Engineer: This site on ester cyclase mixes greasy side chains with charged ones, spread over loops, helices and a strand. How does a nanobody cover the hydrophobic parts without burying polar groups that lack partners?

The target sequence is MDTIEKNKQTVIAFIQAMFTQGDLSAADTYLAADFVDHDPPLGFGGRDGLRDAAATFRVAFPDWHSDLMFLVAENDLVVEQFVASGTHQGEVMGVPGDGRTVTLPGINIFRLRDGRIVERWGRLDELGLLRQLGLVPTPVEA

The starting nanobody is QVQLVESGGGLVQVGGSLRLSCVVSGSDIILSTLGWYRQAPGKRREMVADINWFGIKKYAGSVKGRFTISRDNAKKTSYLQMNNVKPEDTGVYYCRLTGRTEYWGQGTQVTVSS

Analyst: Everything here, structures and outcomes alike, is a model's prediction, untested by experiment. Numbering runs sequentially along each chain, without an antibody scheme. Each round changes the parent, the best binder so far.

Engineer: Take F to H at position 54 and I to T at position 56, in CDR2.

Analyst: The parent has no reliable pose, so its contacts are unknown. The pair is expected to hurt, and the more polar loop leaves the placement uncertain.

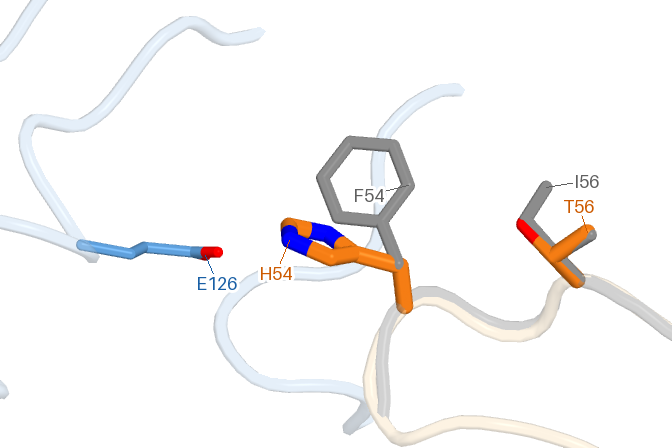
F to H at position 54 and I to T at position 56 with target E126, parent overlaid on the new pose (old side chains gray, new orange, target blue). Each close-up shows one of several predicted models, with close polar atoms joined by dashes; the text counts only contacts that most of the models share.

Engineer: T to S at position 33, in CDR1, with N to Y at position 52?

Analyst: That scores below the parent, with no dependable contacts to explain why.

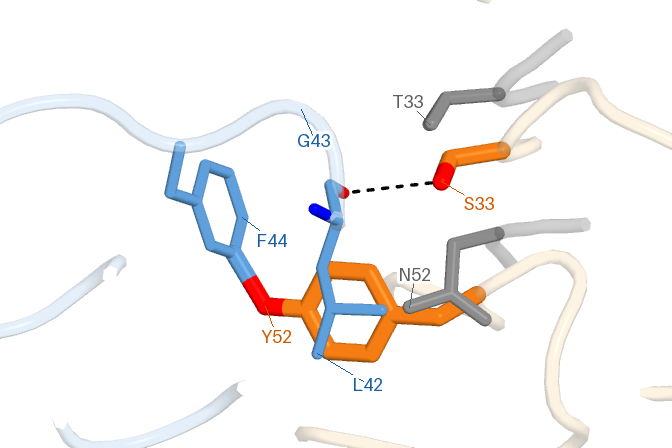
The changes at binder positions 33 and 52, with target L42, G43 and F44.

Engineer: F to W at position 54 and G to V at position 55?

Analyst: Predicted affinity falls. The added bulk does not settle the pose.

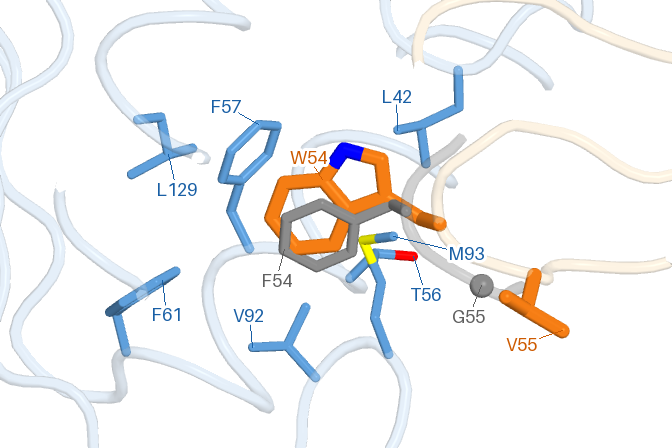
The changes to binder W54 and V55, with target L42, F57 and M93.

Engineer: D to S at position 50 and G to M at position 55?

Analyst: The predicted effect is negative, and the docking remains unclear.

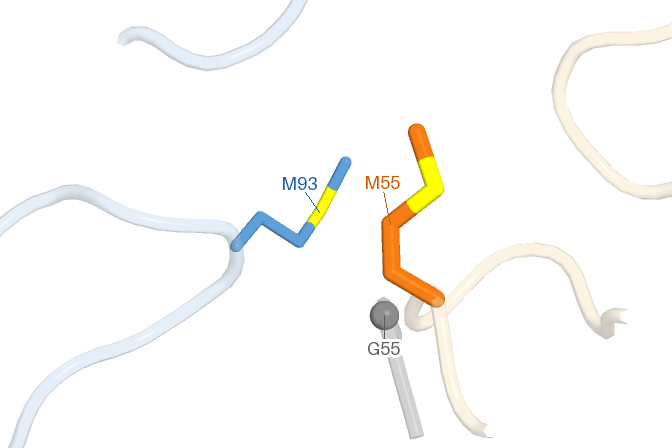
G to M at position 55, with target M93.

Engineer: L to R at position 31, W to F at 53, F to Q at 54 and I to R at 56?

Analyst: The set is computed to be unfavorable. It trades hydrophobic surface for polar groups, but yields no trustworthy interface to interpret.

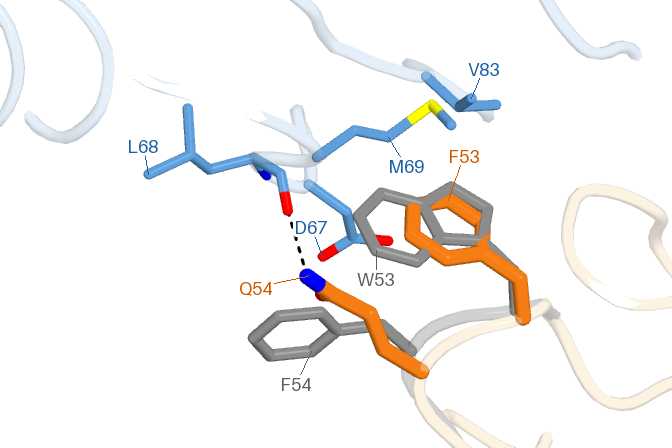
The changes to binder F53 and Q54 with target D67, L68, M69 and V83, parent overlaid on the new pose.

Engineer: F to A at position 54 and G to S at position 55?

Analyst: This is expected to hurt. Where the binder sits is still unresolved.

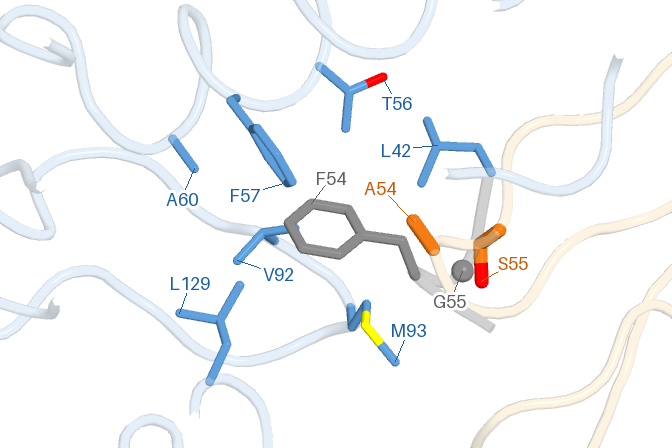
The changes to binder A54 and S55, with target L42, T56 and M93.

Engineer: F to L at position 54 and I to P at position 56?

Analyst: It scores below the parent. Proline restricts a backbone, but no firm pose emerges.

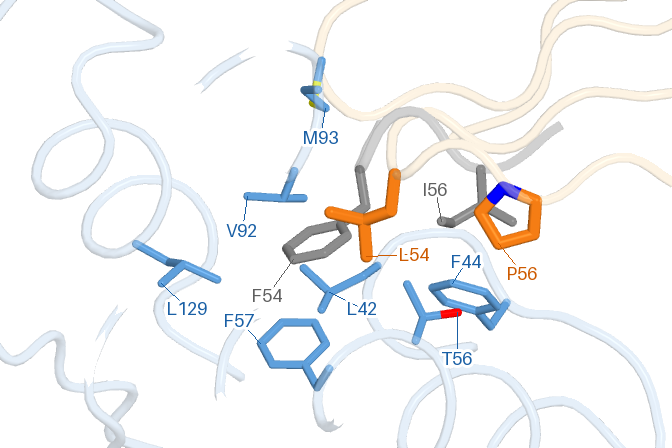
The changes to binder L54 and P56, with target L42, F44 and T56.

Engineer: N to W at position 52 and F to I at position 54?

Analyst: Predicted affinity falls, again without a reliable placement. The starting sequence remains the parent.

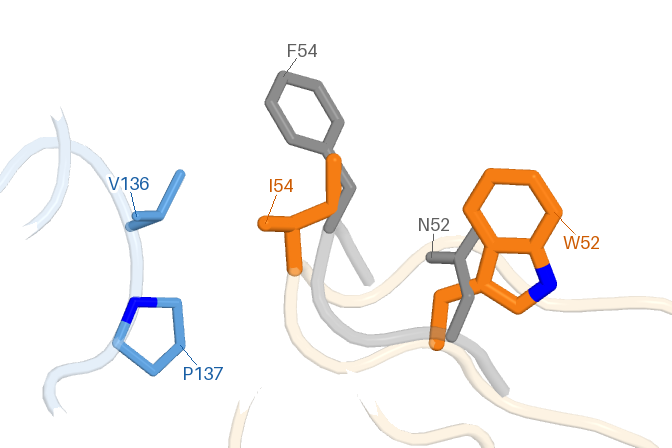
The changes to binder W52 and I54 with target V136 and P137, parent overlaid on the new pose.

Engineer: G to R at position 99 and R to Y at position 100, in CDR3?

Analyst: Predicted affinity rises sharply, and this becomes the parent, now with a confident pose. Binder R99 forms a salt bridge with target E126, on a helix, while binder Y100 lies against target D39 and R123. Shifting the arginine by one position may let it reach the acid, leaving tyrosine's flat, polar-tipped ring to suit the charged surface nearby. Neither change can be credited alone.

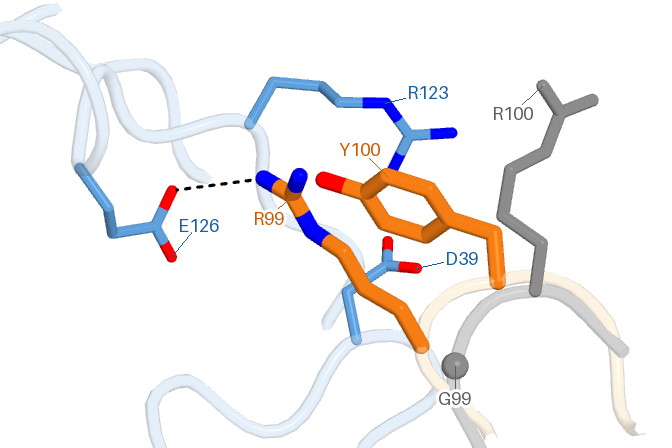
The changes to binder R99 and Y100, with target D39, R123 and E126.

Engineer: L to F at position 31 and K to R at position 58?

Analyst: Binder L31 touches target E126 and L127, and binder K58 rests on target F44. The pair is computed to be strongly unfavorable. Both replacements keep those partners, and the new ring also reaches target L130, so the contacts do not explain the loss.

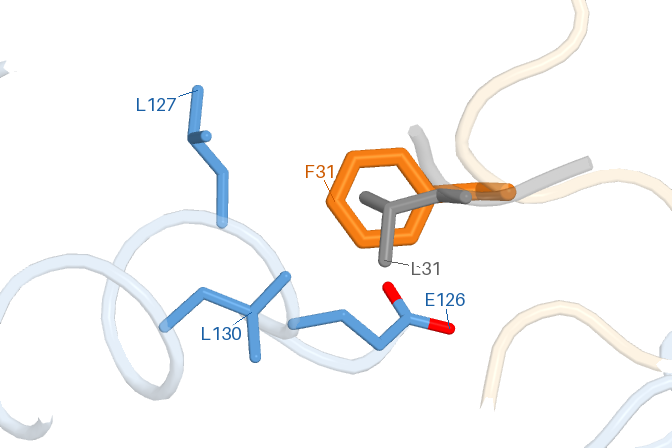
L to F at position 31, with target E126, L127 and L130.

Engineer: I to V at position 30 and Y to I at position 100?

Analyst: Binder I30 meets target V136, and the tyrosine covers target D39 and R123. The variant scores far below the parent and loses its defined pose. Isoleucine may be a poor substitute for a polar ring beside charges, though shortening position 30 could also matter.

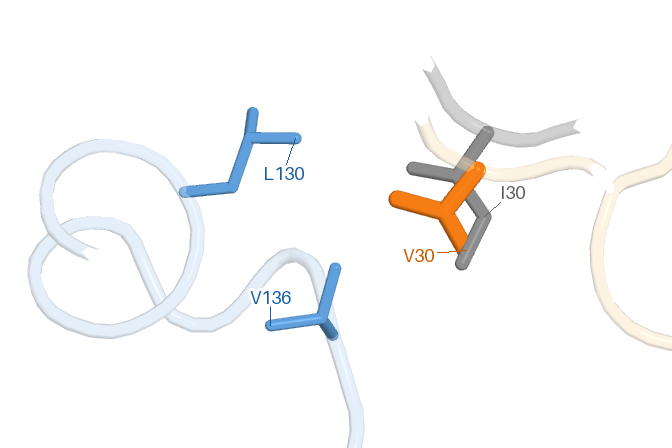
I to V at position 30, with target L130 and V136.

Engineer: D to R at position 50 and Y to D at position 100?

Analyst: Binder D50 sits against target F44, the tyrosine against target D39 and R123. The predicted effect is strongly negative, and the placement becomes uncertain. The new aspartate might repel target D39, or the arginine might crowd target F44.

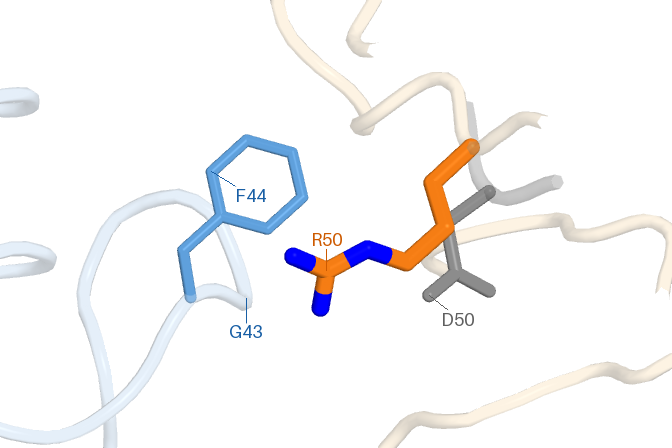
D to R at position 50, with target G43 and F44.

Engineer: L to F at position 31, N to I at 52, W to Y at 53 and F to I at 54?

Analyst: The leucine touches target E126 and L127. Binder N52 and W53 hydrogen-bond to the backbone of target L42 and P41, respectively. Binder F54 nestles among target L42, T56, F57, A60 and V92, with a backbone hydrogen bond to target M93. Replacing them is expected to hurt greatly. No reliable pose survives, plausibly because isoleucine lacks asparagine's hydrogen-bonding amide and tyrosine cannot reproduce tryptophan's geometry.

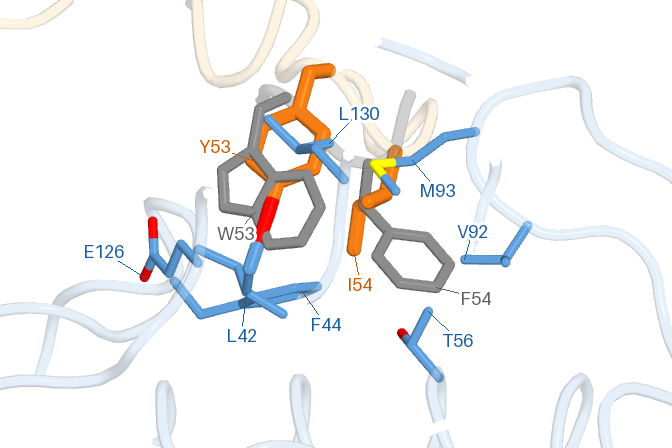
The changes to binder Y53 and I54, with target L42, V92 and L130.

Engineer: I to S at position 30 and F to Y at position 54?

Analyst: The isoleucine contacts target V136, and the phenylalanine occupies the patch around target L42 and V92. Predicted affinity falls steeply, and the pose is no longer dependable. Serine may give up hydrophobic contact, while tyrosine may bury an unpaired hydroxyl.

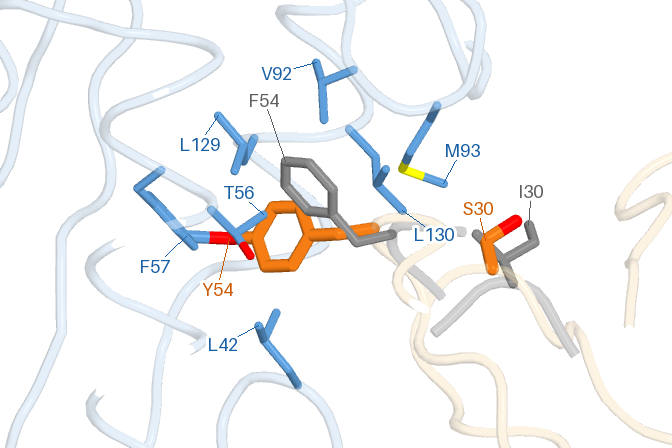
The changes to binder S30 and Y54, with target L42, F57, V92 and L130.

Engineer: T to L at position 33 and I to V at position 56?

Analyst: Binder T33 only grazes target L42, G43 and F44, while binder I56 touches target F44 and T56. The pair is computed to be favorable and is carried forward. Binder L33 now rests on target G43 and F44, and the valine keeps only target F44. Leucine's longer nonpolar side chain probably fits this loop more closely, though its effect is not isolated.

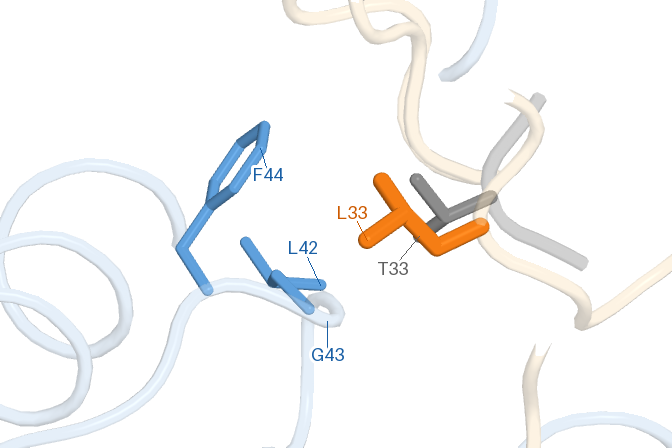
T to L at position 33, with target L42, G43 and F44.

Engineer: F to M at position 54, G to L at 55, T to S at 98 and T to D at 101?

Analyst: Only the phenylalanine has steady contacts, in the patch around target L42 and V92. The set is expected to help and becomes the parent. Binder M54 keeps target L42, T56 and V92, but loses F57, A60 and the backbone bond to M93. Binder L55 now touches target M93, binder L31 gains target L130, and positions 98 and 101 still have no lasting partners. Flexible methionine and the added leucine may fit better together, but indirect CDR3 effects are possible.

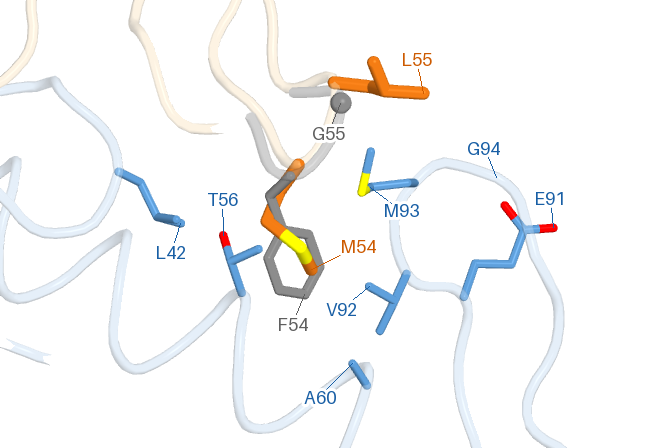
The changes to binder M54 and L55, with target L42, T56, V92 and M93.

Engineer: I to L at position 30, L to W at 31, L to I at 33 and Y to W at 100?

Analyst: In that order, the old residues touch target V136; E126, L127 and L130; G43 and F44; and D39 and R123. The result scores far below the parent, without a credible pose. The tryptophans may be too bulky, or altered branching may spoil the fit.

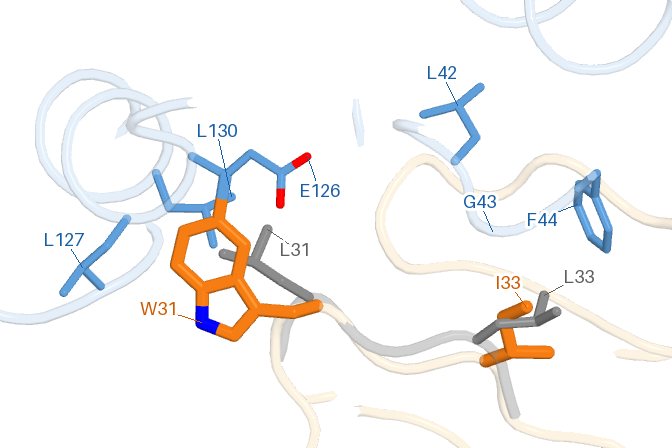
The changes to binder W31 and I33, with target G43, F44, L127 and L130.

Engineer: Which design comes out best?

Analyst: The one carrying L33, M54, L55, V56, S98, R99, Y100 and D101. It scores far above the start, with a confidently predicted interface.

Its sequence is QVQLVESGGGLVQVGGSLRLSCVVSGSDIILSLLGWYRQAPGKRREMVADINWMLVKKYAGSVKGRFTISRDNAKKTSYLQMNNVKPEDTGVYYCRLSRYDEYWGQGTQVTVSS

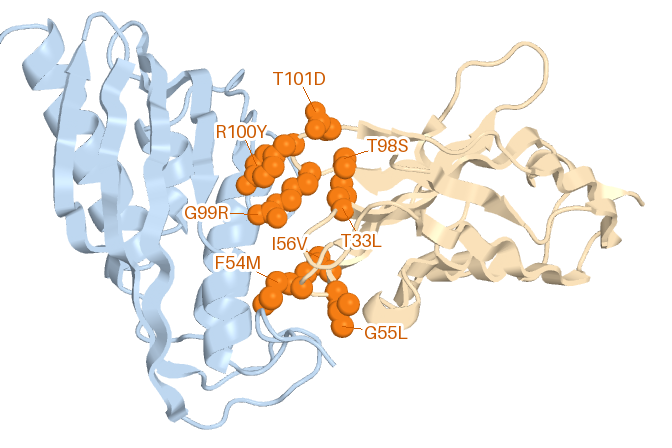
The whole final complex, target pale blue and binder pale orange, with side chains that differ from the start as orange spheres.

Engineer: So what does this target want?

Analyst: The predictions favor binder R99 paired with target E126, together with binder Y100 against target D39 and R123. They favor keeping binder N52 and W53, which hydrogen-bond to the target's loop backbone, and surrounding target F44 with binder L33, D50, V56 and K58. Medium-sized nonpolar side chains suit the rest: binder I30 on target V136, binder L31 on the helix bearing target L127, and binder M54 and L55 around target V92 and M93.

They disfavor combinations that put aromatics at binder position 31, shorten I30, or replace N52, W53 or Y100. Those changes all come in groups, so each individual warning is an inference.